# A helical minibinder against a bacterial GntR-family transcriptional regulator

Target sequence: MKLIISNVSGIPIYEQIKQQIKSAIMSGDLQKGETLPSLRTLAKELKISVLTVTRAYTELEQEGFVKNIQGRGCFVLDQGSELLKEQLICKIENNLLEAINTARVANISKEDLHNLLNILMEEK

Starting binder, 63 residues: SRRKRELFEAFEEAFDRAMEEFIEENGLDEEDEEDAILIEIYYFIMGEAFLRELDEMERELDQ

The predicted pose of the binder on its target:
């Protein structure tokens, strides 16, 4: 697993670690039952404090993505990708509701909004 | 925030000292396989304890 940490992004380092681990779970680079690197190994590799890595792992465990088993390691849970997918779906819904509200204020028709969505999806 | 970042950095230093002390006081060898397992377990236990204290102090800063 290869993590890229920015000291100048304004995003706390532990949050960057969390987001990249979640992305790896979603992409399949980290599969259920797979072990995360040890706290010391990842901290050494990234040249950051062990407490920063611990915070990222602990928060991922609290959110239901991983499970720490003492002496065995920190494991990706079966429901991790499903839980992440549900969170992403909720985010998409909120963004679409915001776009719909803006379209109403600007008197943009439902048809025009659909056309805009199609165009934006093809540019990706 | 700047205050939360400075608080976290202070906790990082205190945590590093606590772990160095634990390893030294118990005569643990980081290169020994069994000792490395024990050190990793203690990192998790102490880390969780430090993070609970940090969470309390961060909430006090928000008030």
């Amino acid at each position: 697993m290869k993590l890229i940490i920015s000291n100048v992004s304004g995003i706390p380092i532990y949050e960057q670690i969390k987001q990249q681990i979640k992305s790896a779970i979603m992409s399949g680079d980290l599969q259920k039952g797979e072990t995360l690197p040890s706290l010391r190994t990842l901290a050494k590799e990234l040249k950051i404090s062990v407490l920063t890595v611990t915070r990222a792992y602990t928060e991922l465990e609290q959110e239901g993505f991983v499970k720490n088993i003492q002496g065995r390691g920190c494991f990706v849970l079966d429901q991790g990708s499903e839980l992440l997918k549900e969170q992403l779906i909720c985010k998409i819904e909120n963004n679409l509701l915001e776009a719909i509200n803006t379209a109403r204020v600007a008197n943009i028709s439902k048809e025009d909004l659909h056309n805009l969505l199609n165009i934006l999806m093809e540019e990706k | 925030s700047r205050r939360k970042r400075e608080l976290f950095e202070a906790f990082e230093e205190a945590f590093d000292r606590a772990m160095e002390e634990f390893i030294e006081e118990n005569g643990l060898d980081e290169e020994d396989e069994e000792d490395a397992i024990l050190i990793e377990i203690y990192y998790f236990i102490m880390g969780e304890a430090f993070l609970r204290e940090l969470d309390e102090m961060e909430r006090e800063l928000d008030q």

The site on the target is largely helical. It presents nonpolar Leu39, Val50 and Leu51 among polar Ser49, Thr52, Thr54 and Thr58 and charged Arg40, Arg55 and Glu61, with Asn68 and Cys74 on neighboring strands. The binder's first helix lies against the stretch from Ser49 to Arg55, while its second extends from the target's Arg40 past Leu39 to Arg55.

All structures and binding effects described here are computed, not measured. Each design is made from the best design so far and compared with it.

## F8A

F8A is predicted to impair binding. In the binder's first helix, Phe8 rests against the target's Leu51, Thr52 and Arg55, whereas alanine keeps no lasting contact. The binder's Glu12 also loses its hydrogen bond to the target's Ser49. The ring probably supplies nonpolar coverage that a methyl group cannot, and Phe8 stays.

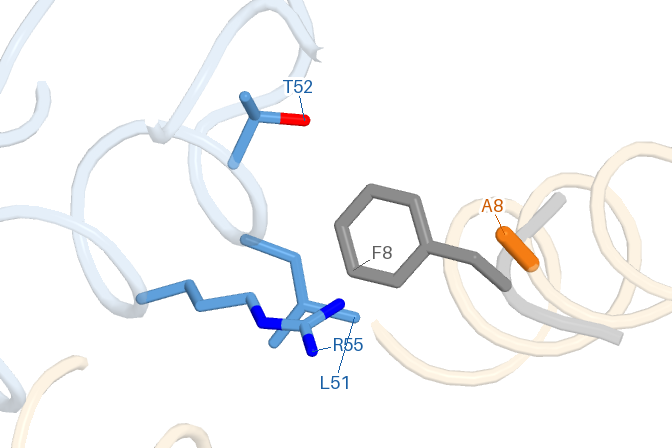
F8A beside the target's Leu51, Thr52 and Arg55, with the old side chain gray, the new one orange and target residues blue. Here and below, any dashes link polar atoms that lie close in one sampled model; a bond that most other predictions lack is treated as absent in the text.

## Y43A

Predicted affinity is higher with Y43A. Tyr43, in the second helix, lies against the target's Arg40 and Val50; alanine only grazes Leu39, Val50 and Thr54. Since less contact does better, the tyrosine may be too bulky to let the helix settle. This becomes the best design so far.

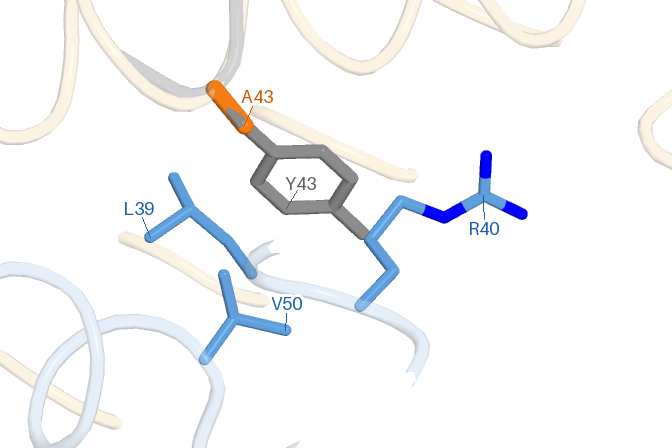
Y43A with the target's Leu39, Arg40 and Val50.

## E48R

E48R is predicted to be neutral. The binder's Glu48, in the second helix, sits near the like-charged Glu61 of the target. Arginine replaces that pairing with a salt bridge, and also touches and hydrogen-bonds to the target's Thr58. The cost of desolvating and ordering a long, charged side chain may offset these gains. Glu48 is retained.

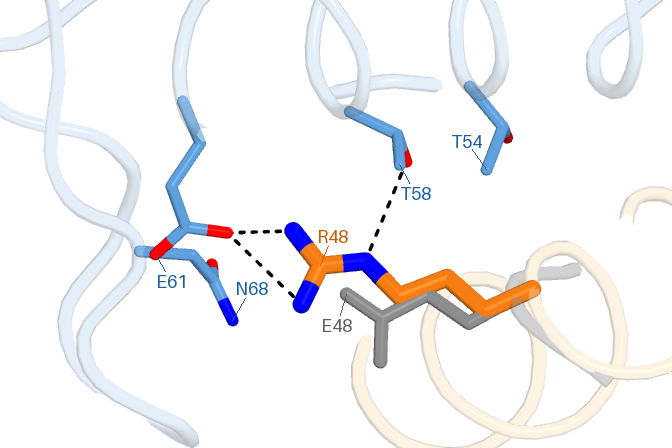
E48R with the target's Thr54, Thr58, Glu61 and Asn68.

## F15N/E40L/L54Y

This combination is expected to reduce affinity greatly and is discarded. Beforehand, the binder's Phe15 covers the target's Val50 and Leu51, Glu40 hydrogen-bonds to the backbone of target Leu39, and Leu54 skims target Arg55. The variant cannot be placed reliably on the target. Losing an aromatic contact or a hydrogen bond could be responsible, as could added bulk at position 54.

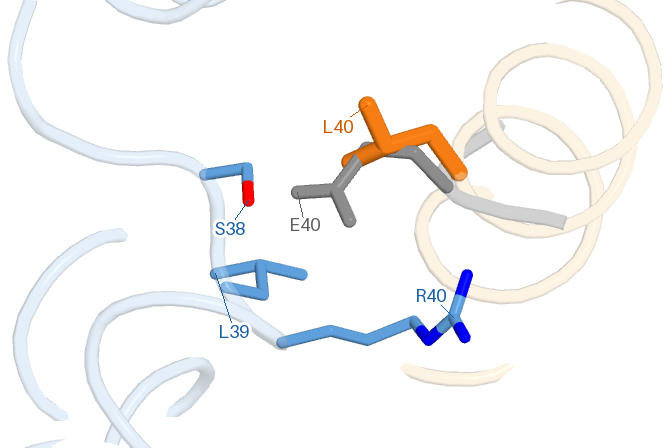
E40L, laid onto the earlier design's pose, with the target's Ser38, Leu39 and Arg40.

## E12Y/F44L/L51G

Predicted affinity is far lower with E12Y/F44L/L51G, and no dependable binding mode emerges. The mutations remove Glu12's hydrogen bonds to the target's Ser49 and Thr52, and the Phe44 ring that meets target Leu39, Tyr57 and Asn68. They also strip away the binder's Leu51, which lies against the target's own Leu51, Thr54 and Arg55. This design cannot separate the three effects, and none of its mutations is kept.

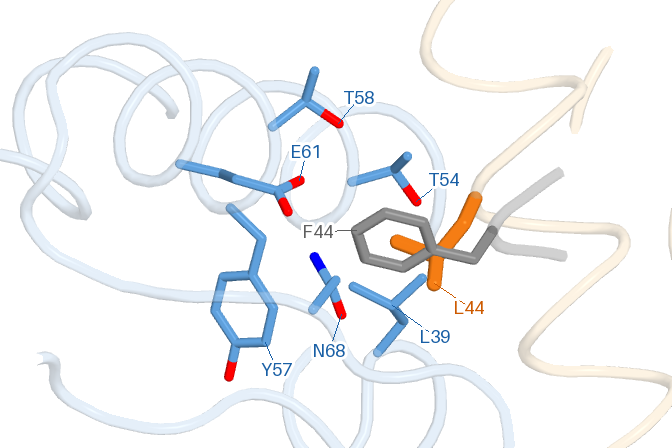
F44L with the target's Leu39, Thr54, Tyr57, Thr58, Glu61 and Asn68.

## F15L/E40L/L51R

F15L/E40L/L51R is expected to hurt severely and is dropped. Its placement is uncertain, so only the chemistry offers clues. Leucine offers less surface than Phe15 to the target's Val50 and Leu51, and cannot make Glu40's side-chain hydrogen bond. Arginine at binder position 51 would bring a positive charge close to the target's Arg55. Any of these could contribute.

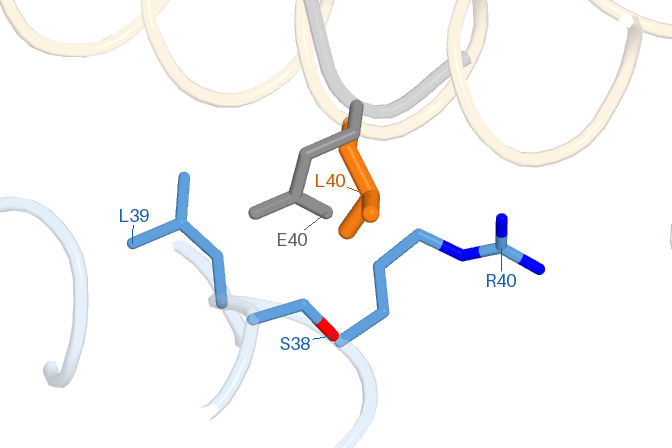
E40L, superimposed on the earlier design's pose, beside the target's Ser38, Leu39 and Arg40.

## F44W

F44W is expected to enhance affinity. Tryptophan, in the second helix, preserves phenylalanine's contacts with the target's Leu39, Tyr57 and Asn68 and extends to Thr58 and Cys74. The binder's Glu48 now touches Thr58 as well. The larger ring seems to fill space left open between the target's helices and strands. The best design so far now carries Y43A/F44W.

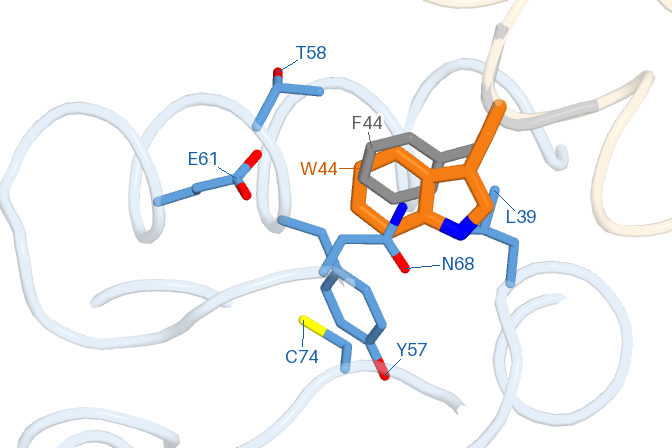
F44W among the target's Leu39, Tyr57, Thr58, Glu61, Asn68 and Cys74.

## I39V/G47N/L51Y

These three mutations are predicted to be strongly deleterious together, and are not adopted. In the second helix, Ile39 leans on the target's Arg40, Gly47 passes close to target Leu51 and Thr54, and Leu51 contacts that same pair and Arg55. Larger residues at 47 and 51 could crowd the target helix, while valine shortens the reach to Arg40. With no trustworthy model of the complex, the cause remains open.

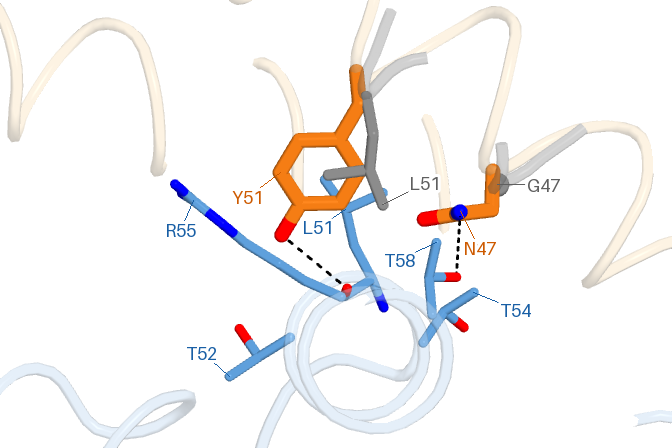
L51Y and G47N facing the target's Leu51, Thr52, Thr54, Arg55 and Thr58.

## A36G

A36G leaves predicted affinity about the same. In the best design so far, the second helix's Ala36 has no persistent target contact, and glycine only brushes the target's Arg40. The binder's Glu12 loses its hydrogen bond to target Ser49 without evident penalty, suggesting that this particular bond is dispensable. Ala36 stays.

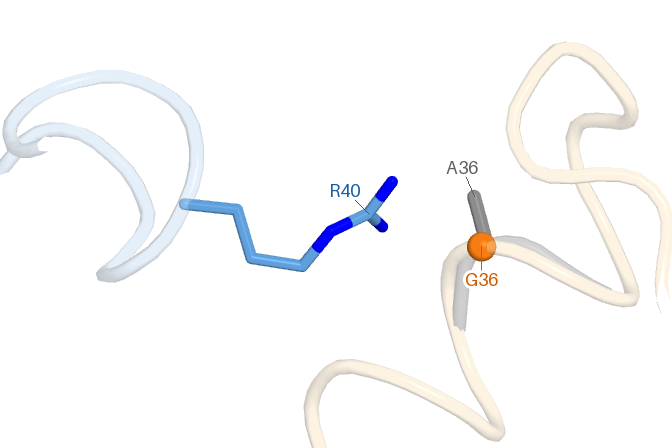
A36G next to the target's Arg40.

## A43V

The predicted effect of A43V is neutral. Valine turns alanine's glancing contacts into firmer ones with the target's Leu39 and Arg40, and the binder's Met19 comes to rest on target Val50. There is apparently room for a small branched side chain but no net reward, so alanine remains.

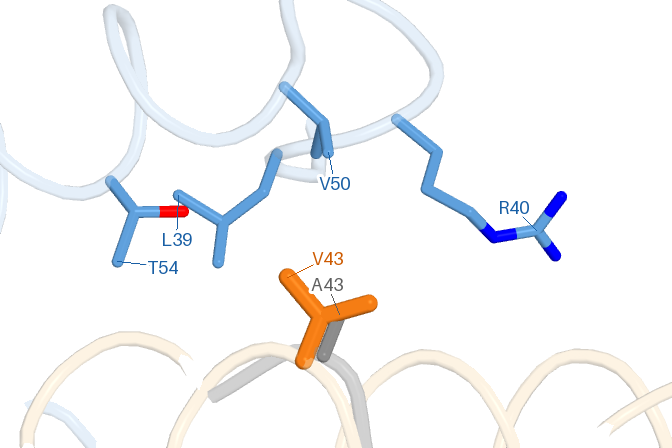
A43V with the target's Leu39, Arg40, Val50 and Thr54.

## A43Q

A43Q is expected to reduce affinity. Glutamine reaches the target's Arg40 and Val50, as tyrosine did, while the binder's Trp44 and Glu48 both lose touch with target Thr58. Taken together, the variants at position 43 suggest that compact residues fit, whereas longer ones with polar ends disturb the seating of the helix. Ala43 is kept.

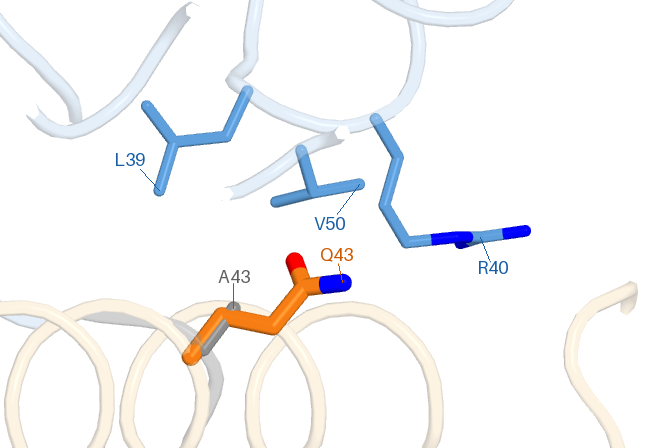
A43Q with the target's Leu39, Arg40 and Val50.

## E40V

Predicted affinity falls sharply with E40V. The binder's Glu40 nestles against the target's Ser38 and Leu39 and hydrogen-bonds to the Leu39 backbone. Valine cannot form that bond and makes only faint contact with Ser38, Leu39 and Arg40; Glu12's bond to target Ser49 also disappears. A polar side chain that reaches the backbone seems important, consistent with both designs containing E40L. Glu40 stays.

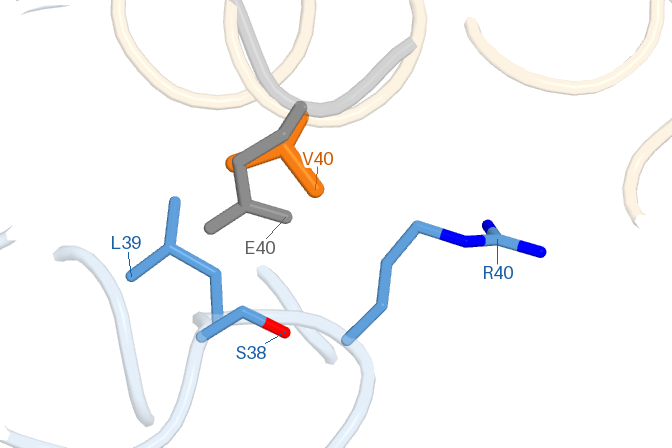
E40V with the target's Ser38, Leu39 and Arg40.

## G47E

G47E is predicted to impair binding severely, leaving no reliable docked arrangement. The binder's Gly47 makes only slight contact with the target's Leu51 and Thr54, but that may reflect a gap too narrow for a side chain. Glutamate would force both bulk and charge into it. Crowding would also fit the earlier design containing G47N, and glycine is retained.

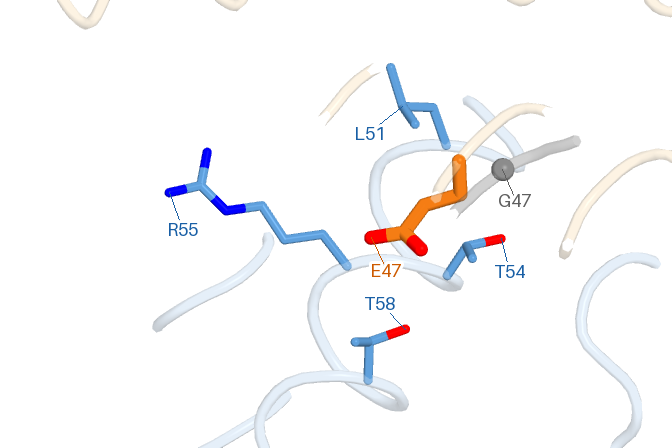
G47E opposite the target's Leu51, Thr54, Arg55 and Thr58.

## E12P

E12P is expected to hurt greatly and is set aside. Glu12's side-chain hydrogen bonds to the target's Ser49 and Thr52 give way to a backbone bond to Ser49, which the binder's Asp16 also engages. Meanwhile, the binder's Phe8 leaves target Leu51 and Thr52, and Trp44 leaves Thr58. Proline may distort the first helix in addition to removing the carboxylate.

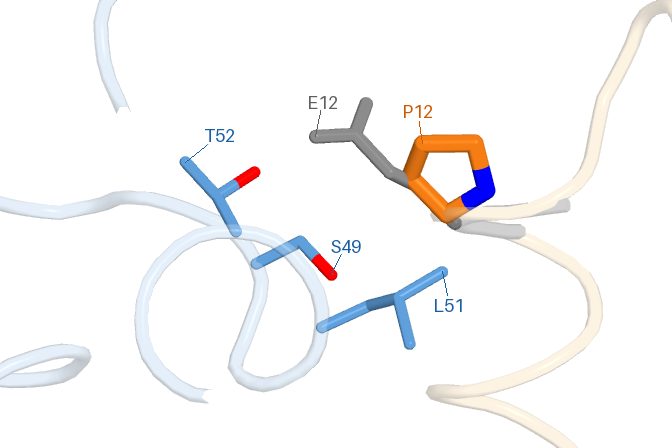
E12P with the target's Ser49, Leu51 and Thr52.

## E12Y

With E12Y alone, predicted affinity is much lower. Tyrosine touches the target's Ser49, Leu51 and Thr52 but makes neither of glutamate's hydrogen bonds. Binder Phe8 again loses Leu51 and Thr52, and binder Glu58 loses its salt bridge to target Arg55. As tyrosine and proline share the loss of the Thr52 bond and of Phe8's contacts, Glu12 probably helps hold the first helix in position. It is kept.

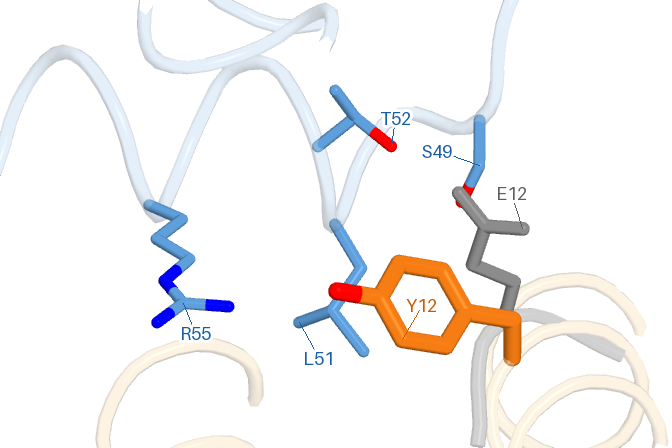
E12Y with the target's Ser49, Leu51, Thr52 and Arg55.

## A36G/E48R/L54V

A36G/E48R/L54V is predicted to improve binding and is carried forward. Gly36 forms a backbone hydrogen bond to the target's Arg40, which Ala36 lacked in the best design so far. Arg48 replaces the like-charge pairing with a salt bridge to target Glu61 and hydrogen-bonds to Thr58. Val54, like the leucine before it, only skims target Arg55.

Elsewhere, the binder's Asp16 takes over the bond to target Ser49 from Glu12, while Ile41 loses target Gln70 and Trp44 loses Thr58. A36G and E48R each appeared neutral alone, the latter before F44W, and L54V is never tested alone, so no single mutation can be credited.

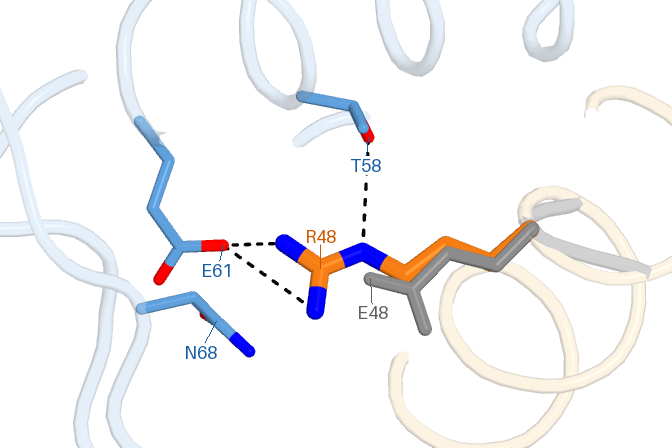
E48R with the target's Thr58, Glu61 and Asn68.

## The resulting design

The best design overall carries A36G/Y43A/F44W/E48R/L54V. Its predicted affinity is far higher than that of the starting binder, and its interface is modelled with confidence. In this complex, Trp44 also hydrogen-bonds to the target's Asn68, and the binder's loop residue Glu30 forms a salt bridge with target Arg40.

Final sequence: SRRKRELFEAFEEAFDRAMEEFIEENGLDEEDEEDGILIEIYAWIMGRAFLREVDEMERELDQ

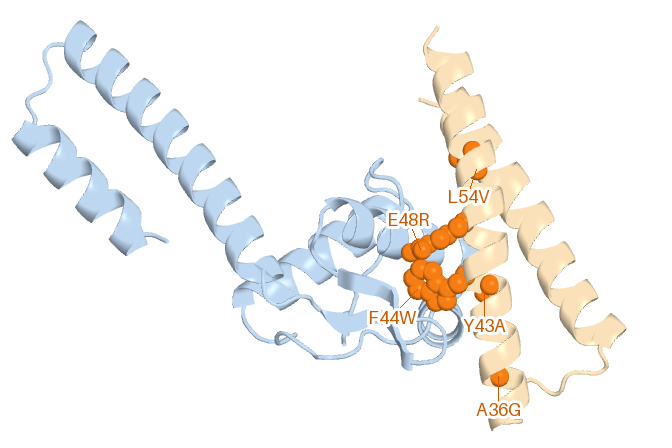
The whole final complex, with the target pale blue, the binder pale orange and side chains that differ from the start as orange spheres.

## What this target asks of a binder

The predictions favor a large aromatic residue at binder position 44, with tryptophan preferred to phenylalanine against the target's Leu39, Tyr57, Asn68 and Cys74. They also favor nonpolar coverage around the target's Leu51, supplied by the binder's Phe8, Phe15 and Leu51, although only Phe8 is tested individually.

Two binder glutamates appear to be polar anchors: Glu40 for the target's Leu39 backbone and Glu12 for its Thr52. Arginine at position 48 complements target Glu61, but is predicted to help only as part of a combination with Gly36 and Val54.

Where the second helix approaches closely, the predictions favor small residues: alanine or valine at 43 and glycine at 47. They argue against long side chains at 43, glutamate at 47, alanine at 8, valine at 40, and proline or tyrosine at 12.